Client: The site on the phage gp6-like head-tail connector protein from Enterobacterales is helical, with leucines and aromatic rings lying near aspartates, serines and glutamines. How does a nanobody cover the greasy parts without stranding the polar ones?

The target sequence: MRTTRVTLRLSRAVSDVMLDDIKAIIPADALQVFINQLDETHYATLECIQTEQNCSLIASALVVWRLLGHIKSLTYRNGDVLRDVSDASQFQIFTMLRAPLTVLAVH

The starting nanobody: QVQLQESGGGLVQAGGSLRLSCAVSGITFSGLYMYWYRQAPGKQRELVAIISLQGVTRYADSAKGRFTISRDNTKNTVYLQMDNLKPEDTAVYYCNALRGLDSYWGQGTQVTVSS

A model of the two together, with the target as the first chain:
């Protein structure tokens, strides 16, 4: 059975502050982390199993780190849809993270 | 049952210090983002400080340089050290916790700063 995953693409700056939080709250067997040391804009790629719990925890982390002043933009991609969602509410972010084939870029 | 219990409030003279504590039970504390808010009479509740899971902090402009939020995961407690207190710091102080879509509030502790 294929397990659906959400993708987060983190800048280096966001990775430096938020990656440890994500690793602390998401079970290790639900999370894969890939580092591209040469790409400051898409430094870390996180693939996470899209359970309701995992998506809710990621959404809270994103909102908190935005409130802490460490996230300047959020960009949603799903197929051909590309949107700036930097001002999305926590529930809107949660809903986006639950959608199939979602990629969320966090800068 | 999740419980947040503030303590350490009271009456203090301007220029004095207080340390607030918020003890958390009924939930895994290390996974909680923790906040302090305050509400003065006739005013809206305002954020004072926030602390991440790993100890990164941010303060409201009114608290910056005078207040320090900290956490002790071994005691399931978040603290607010308040120094150089001013009469305008008089308020009920609330701790707040966030995990996923769930938010939990304490009942508040009164801080009164006399001139």
């Amino acid at each position: 059975m294929r397990t659906t995953r959400v993708t987060l693409r983190l800048s280096r700056a966001v990775s430096d502050v938020m990656l440890d939080d994500i690793k602390a709250i998401i079970p290790a067997d639900a999370l894969q982390v890939f580092i591209n040391q040469l790409d400051e804009t898409h430094y870390a790629t996180l693939e996470c199993i899209q359970t309701e719990q995992n998506c809710s925890l990621i959404a809270s982390a994103l909102v908190v780190w935005r409130l802490l002043g460490h996230i300047k933009s959020l960009t949603y991609r799903n197929g051909d849809v590309l949107r700036d969602v930097s001002d999305a509410s926590q529930f809107q972010i949660f809903t986006m993270l639950r959608a199939p084939l979602t990629v969320l870029a966090v800068h | 049952q999740v419980q947040l219990q503030e303590s350490g409030g009271g009456l203090v003279q301007a220029g004095g210090s207080l340390r607030l504590s918020c003890a958390v039970s009924g939930i895994t504390f290390s996974g909680l983002y923790m906040y302090w808010y305050r509400q003065a009479p006739g005013k809206q509740r305002e954020l004072v400080a926030i602390i991440s899971l790993q100890g990164v902090t941010r303060y409201a402009d009114s608290a910056k340089g005078r207040f320090t939020i900290s956490r002790d995961n071994t005691k399931n407690t978040v603290y607010l050290q308040m120094d150089n207190l001013k009469p305008e710091d008089t308020a009920v102080y609330y701790c707040n916790a966030l995990r996923g879509l769930d938010s939990y509030w304490g009942q508040g502790t009164q801080v009164t700063v006399s001139s």

Consultant: We can follow that mutation by mutation. All structures and outcomes here are computed, not measured. Numbering runs sequentially along each chain, rather than by an antibody scheme. Mutations are always in the binder, and each step is compared with the current lead, initially the starting design.

Client: The first step is S52P + L101V, written S52->P + L101->V. S52, in CDR2, rests against target W65, and L101, in CDR3, against target S56, Q90 and F94.

Consultant: The pair is predicted to be severely damaging, and no reliable complex emerges. Proline may strain the loop, or valine may be too short, but the two cannot be separated.

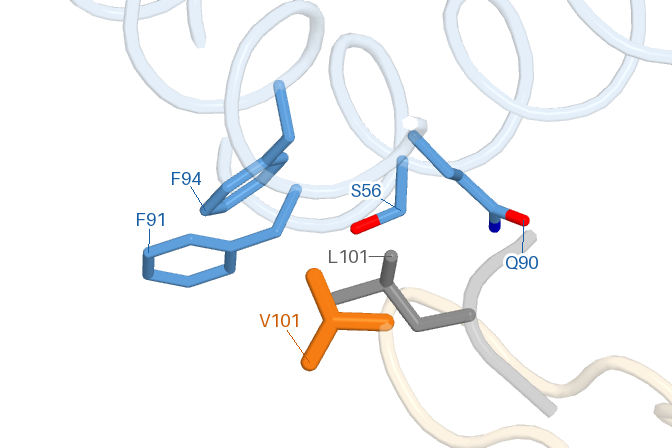
L101->V beside target S56, Q90, F91 and F94, with the old side chain gray, the new one orange and target residues blue. Throughout, dashed lines are the polar contacts of just the one model drawn; the description keeps to bonds found in a majority of the models.

Client: What about L53->I + G55->N + R58->K + G100->K? L53 meets target D21, and G55 has no steady partner. R58 hydrogen-bonds to the backbone of target L67 and touches L68, while G100's backbone bonds to target S60 and Q90.

Consultant: The calculation strongly disfavors this. The binder's placement becomes uncertain, so contacts cannot identify a culprit.

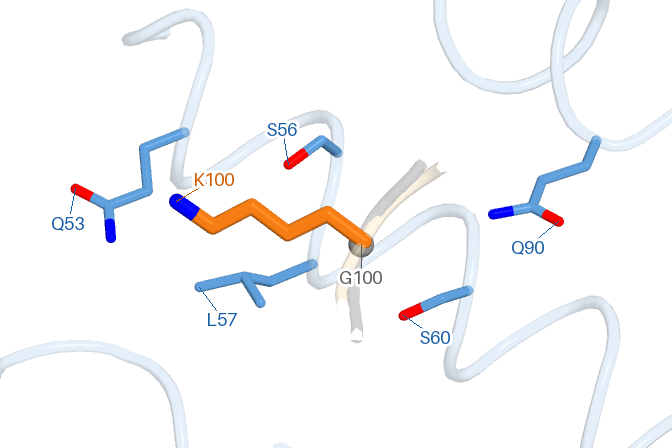
G100->K overlaid on the earlier pose, near target Q53, S56, L57, S60 and Q90.

Client: And L53->F alone, at that contact with target D21?

Consultant: It is predicted to impair binding. The ring keeps D21 and reaches target I25, while binder Q54 trades its contact with target D20 for a hydrogen bond to D21. Perhaps the bulk shifts the loop; extra contact need not mean better fit.

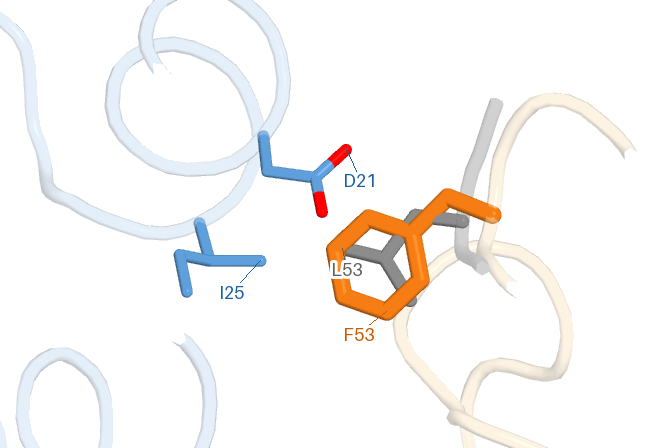
L53->F with target D21 and I25.

Client: Next is Y35->V + L53->R + Q54->R + R99->S. Y35, in CDR1, grazes target V64 and L67, while L53, Q54 and R99 lie against target D21, D20 and L57, respectively.

Consultant: This is predicted to impair binding greatly, leaving no dependable pose. Arginines near aspartates look attractive, but any charge benefit appears outweighed in this combination.

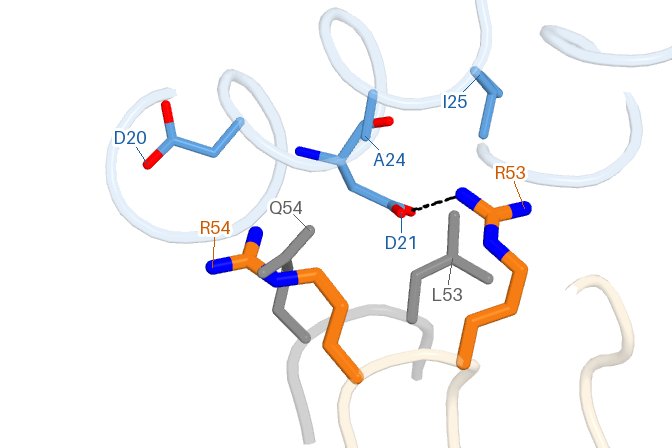
L53->R + Q54->R near target D20, D21, A24 and I25.

Client: How does R58->K + R99->Y fare? R58 holds target L67 and L68, and R99 leans on target L57.

Consultant: It is predicted to be advantageous and becomes the current lead. Lysine preserves the backbone bond to L67 and the L68 contact. Tyrosine covers L57 and adds a hydrogen bond to target Q53, which plausibly offsets some losses: binder I50 and Q54 loosen from target L68 and D20, and G100 loses its bond to target S60.

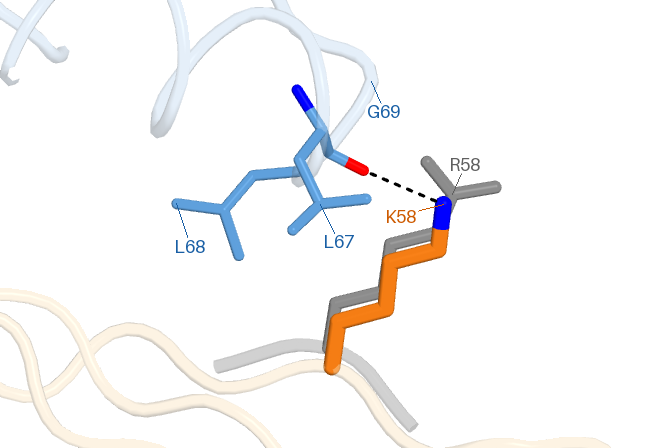
R58->K with target L67, L68 and G69.

Client: Now T28->S + Q54->A + L98->G + G100->L. T28 has no regular partner, Q54 skims target D20 and D21, L98 touches target S60, and G100 bonds to target Q90.

Consultant: The set is heavily disfavored by the calculation, with no trustworthy pose. Moving bulk from position 98 to 100 may disturb CDR3, though neither change is isolated.

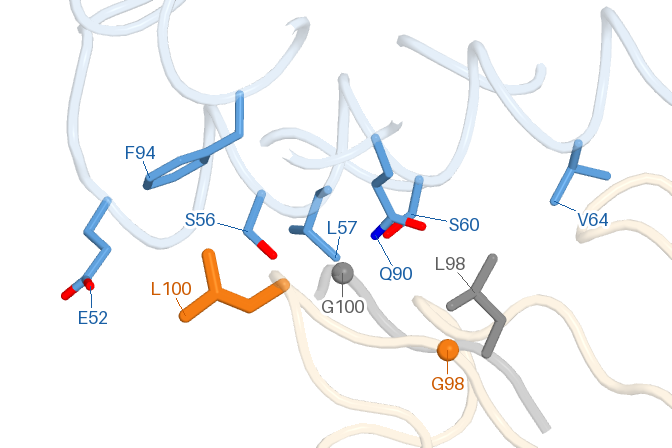
G100->L + L98->G among target E52, S56, L57, S60, V64, Q90 and F94.

Client: Y35->D + Y99->F? Y35 brushes target V64 and L67, and Y99 engages target Q53 and L57.

Consultant: That is predicted to be damaging. Aspartate finds no steady partner, and phenylalanine keeps L57 but lacks the hydroxyl for Q53. The lost bond, or a charge near a greasy patch, could be responsible.

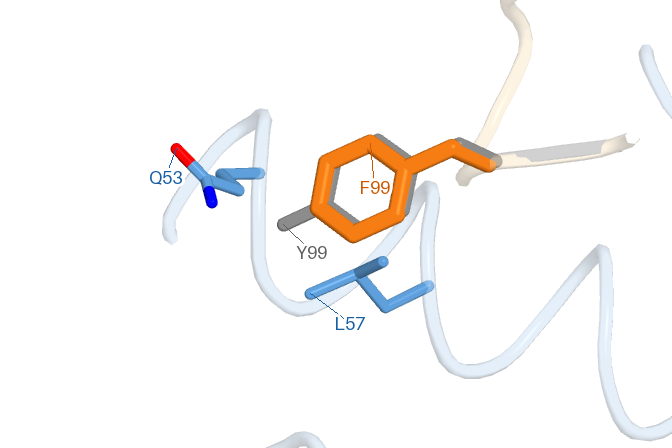
Y99->F with target Q53 and L57.

Client: Consider Y35->F + G100->K, changing that light contact and the glycine bonded to target Q90.

Consultant: The calculation disfavors it. F35 behaves much like tyrosine, and binder I50 regains target L68. K100 keeps the backbone bond and lies across target Q53, S56 and L57, but Y99 loses both partners, suggesting that lysine displaces its neighbor.

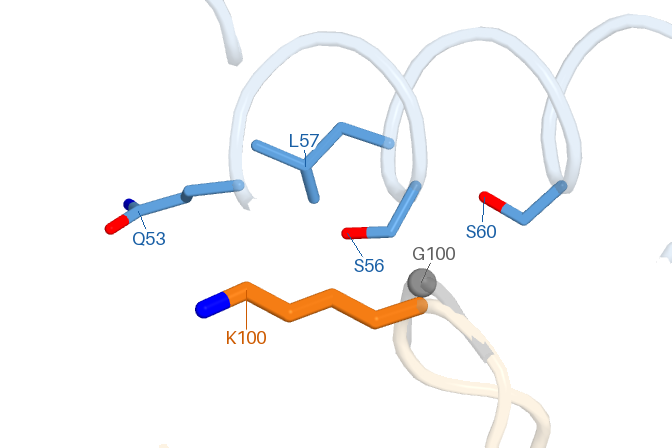
G100->K against target Q53, S56, L57 and S60.

Client: Then comes Y33->F + Y35->R + I50->H + S52->M. Y33 hydrogen-bonds to target D21 and contacts A61 and V64. Y35 and I50 skirt the target's V64 and L67 patch, and S52 meets target W65.

Consultant: A large loss of binding is predicted, and the complex is unresolved. Removing Y33's hydroxyl and putting polar groups by a hydrophobic patch are both plausible costs.

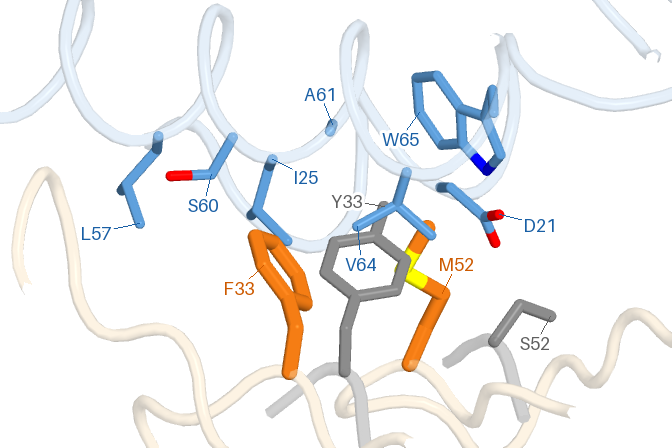
Y33->F + S52->M near target D21, I25, L57, S60, A61, V64 and W65.

Client: What does L53->A do by itself, where leucine touches target D21?

Consultant: It is predicted to be very damaging, with no credible pose left. Since phenylalanine also falls short, this position seems to need something close to leucine's size and shape.

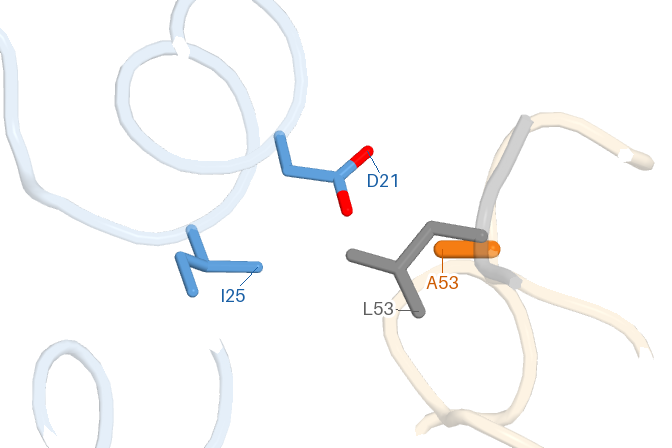
L53->A overlaid on the earlier pose, beside target D21 and I25.

Client: And G31->L, at a CDR1 glycine without a lasting target contact?

Consultant: This is predicted to improve binding, and it joins the current lead. Leucine lightly touches target A24 and I25, probably extending hydrophobic cover at the edge of the site.

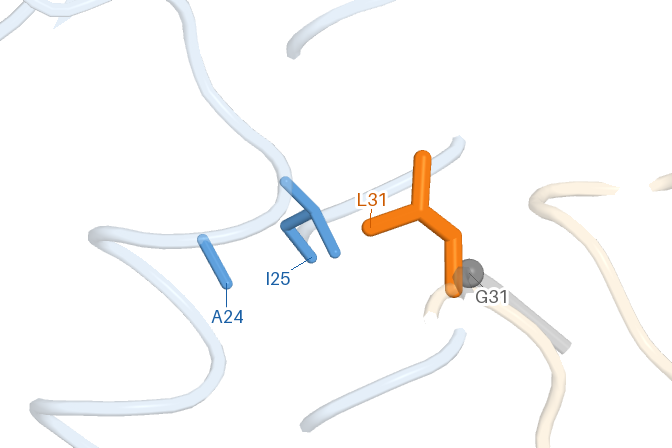
G31->L with target A24 and I25.

Client: Y99->R restores the starting residue where tyrosine meets target Q53 and L57. What happens?

Consultant: The reversal is disfavored by the calculation. Arginine keeps L57, and G100 recovers its bond to target S60, but the Q53 bond disappears. This isolates tyrosine's advantage, which probably comes from serving both a greasy and a polar partner.

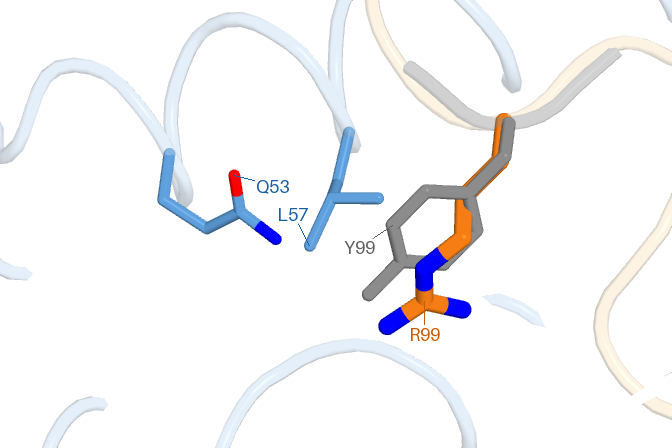
Y99->R beside target Q53 and L57.

Client: What of G100->N alone, at the backbone bond to target Q90?

Consultant: It is predicted to impair binding sharply, and no convincing arrangement is found. Glycine may be preferred because room is scarce, or because the loop needs its backbone freedom.

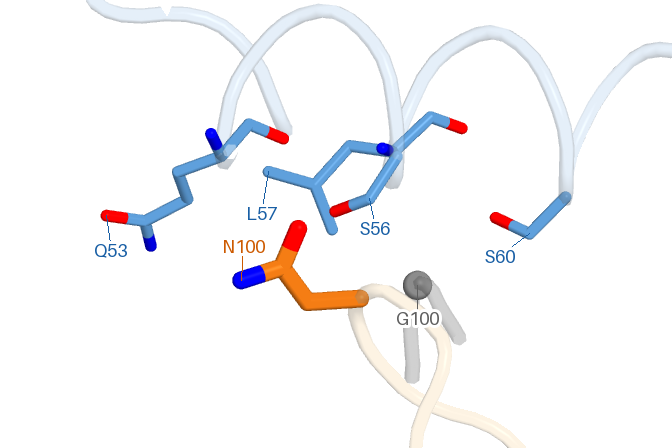
G100->N overlaid on the earlier pose, near target Q53, S56, L57 and S60.

Client: Take T28->S + Q54->K + V56->A + L101->M. T28 has no steady partner, Q54 skims target D20 and D21, V56 contacts target W65 and L68, and L101 meets target S56, Q90 and F94.

Consultant: The calculation favors this set, and the current lead takes all four. Methionine retains leucine's partners and adds target F91. A56 keeps W65 but gives up L68, and binder I50 settles against target V64. S28 stays uninvolved, and K54 only brushes the aspartates. Methionine's flexible reach is an appealing explanation, but no mutation earns individual credit.

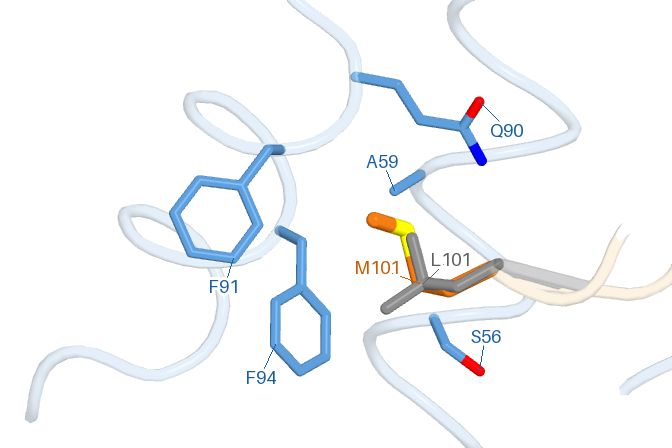
L101->M among target S56, A59, Q90, F91 and F94.

Client: Next, S52->W + K54->Y + T57->Y + M101->Q. S52 touches target W65, K54 and T57 graze the target's aspartates and L68, respectively, and M101 sits by target F91 and F94.

Consultant: Together they are predicted to be highly damaging, without a dependable pose. The new rings could crowd CDR2, and glutamine's amide may suit the target's phenylalanines poorly.

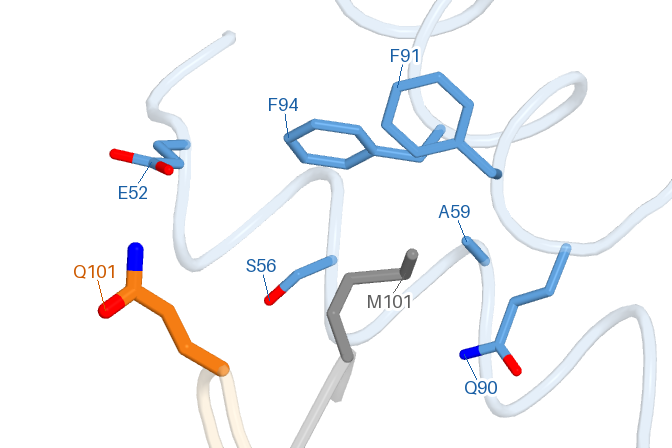
M101->Q overlaid on the earlier pose, near target E52, S56, A59, Q90, F91 and F94.

Client: How about Y99->W + G100->A, where the old pair engages target Q53, L57 and Q90?

Consultant: The calculation strongly disfavors it. Tryptophan keeps L57 but loses the Q53 bond; alanine keeps the Q90 bond and presses against target S56 and L57. Binder L31 gains firmer contact with target A24, while I50 loosens from target V64. Crowding may contribute, but these modest changes do not fully explain so large a decline.

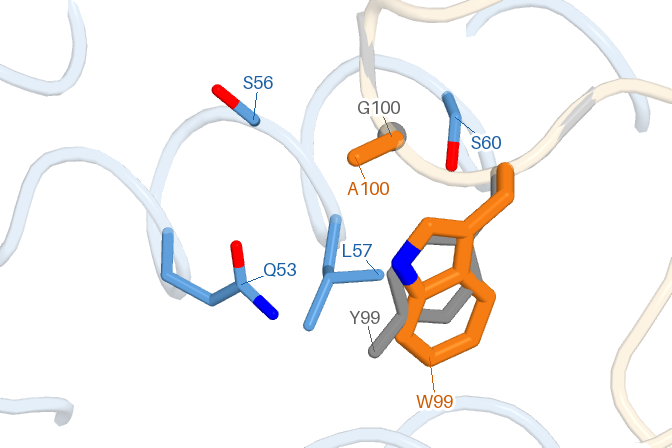
G100->A + Y99->W with target Q53, S56, L57 and S60.

Client: And Y35->K + K58->Y + Y99->F + G100->D? Y35 skims target V64 and L67, while the others hydrogen-bond to target L67, Q53 and Q90, respectively.

Consultant: This is predicted to impair binding severely, and placement is unreliable. Disturbing several polar anchors together may be the cause.

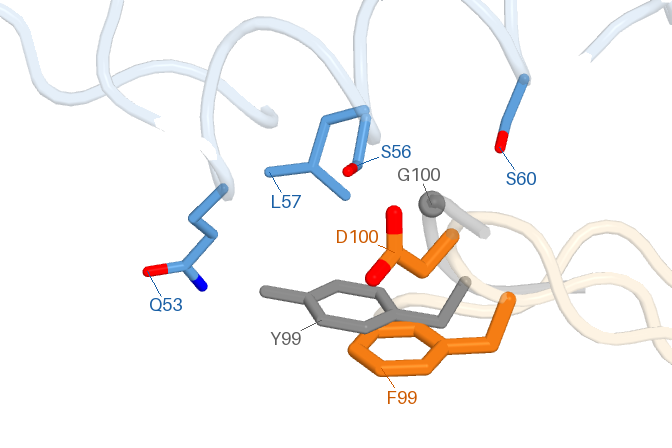
G100->D + Y99->F near target Q53, S56, L57 and S60.

Client: What about L53->Y + G100->T, at the contacts with target D21 and Q90?

Consultant: It is predicted to be deeply damaging, with no secure pose. Both positions resist single substitutions in other steps, so either could contribute.

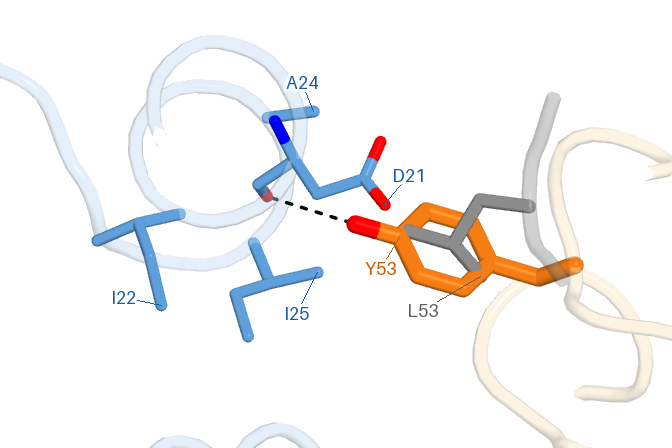
L53->Y near target D21, I22, A24 and I25.

Client: Now L31->F + Y35->K + S52->R + L98->F. L31 rests on target I25, Y35 grazes target V64 and L67, S52 meets target W65, and L98 touches target S60.

Consultant: The calculation weighs heavily against this and yields no reliable complex. Added bulk or poorly accommodated charge might explain it.

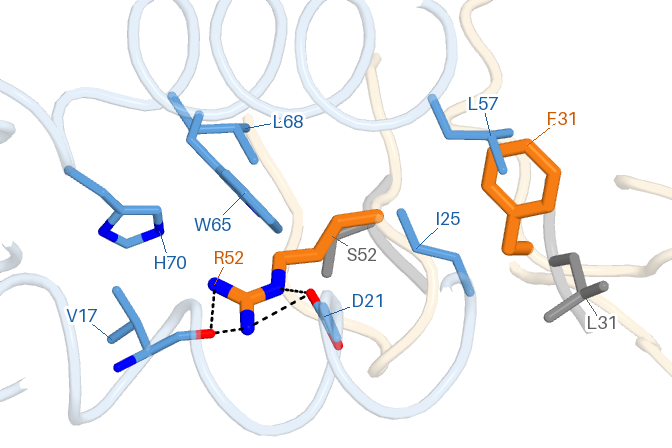
S52->R + L31->F near target V17, D21, I25, L57, W65, L68 and H70.

Client: Which design comes out best overall?

Consultant: The current lead, carrying T28->S + G31->L + Q54->K + V56->A + R58->K + R99->Y + L101->M. It is predicted to bind far better than the start, with a confidently modelled interface.

Its sequence: QVQLQESGGGLVQAGGSLRLSCAVSGISFSLLYMYWYRQAPGKQRELVAIISLKGATKYADSAKGRFTISRDNTKNTVYLQMDNLKPEDTAVYYCNALYGMDSYWGQGTQVTVSS

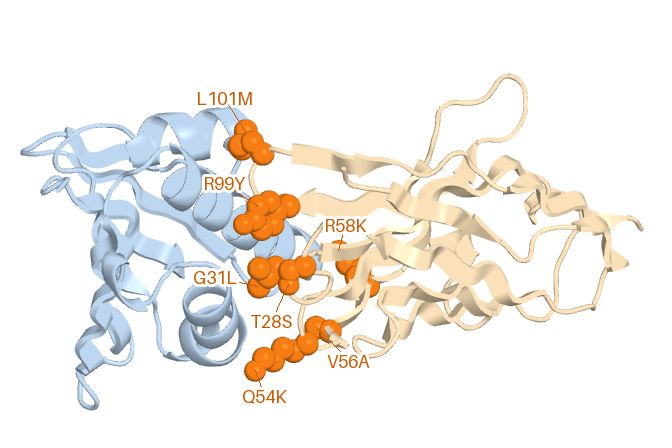
The final complex, with the target pale blue, the binder pale orange and side chains differing from the start as orange spheres.

Client: So what does this target want from a binder?

Consultant: The predictions favor fitted hydrophobic contacts held by polar anchors. Single mutations give the clearest support: binder L31 by target I25, L53 against target D21, Y99 spanning target L57 and Q53, and glycine at 100, its backbone bonded to target Q90.

Other preferences are less isolated. On the binder, the best model has Y33 bonding to target D21, K58 to the target L67 backbone, and flexible, nonpolar M101 against target F91 and F94. Binder L47 and I50 cover the target's V64 and L67 patch, small S52 and A56 meet target W65, and L98 rests on target S60.

The predictions argue against any tested side chain at binder position 100, against shrinking or enlarging L53, and against losing Y99's hydroxyl. Charge at 35 and bulk at 52 also warrant caution, though they appear only alongside other mutations.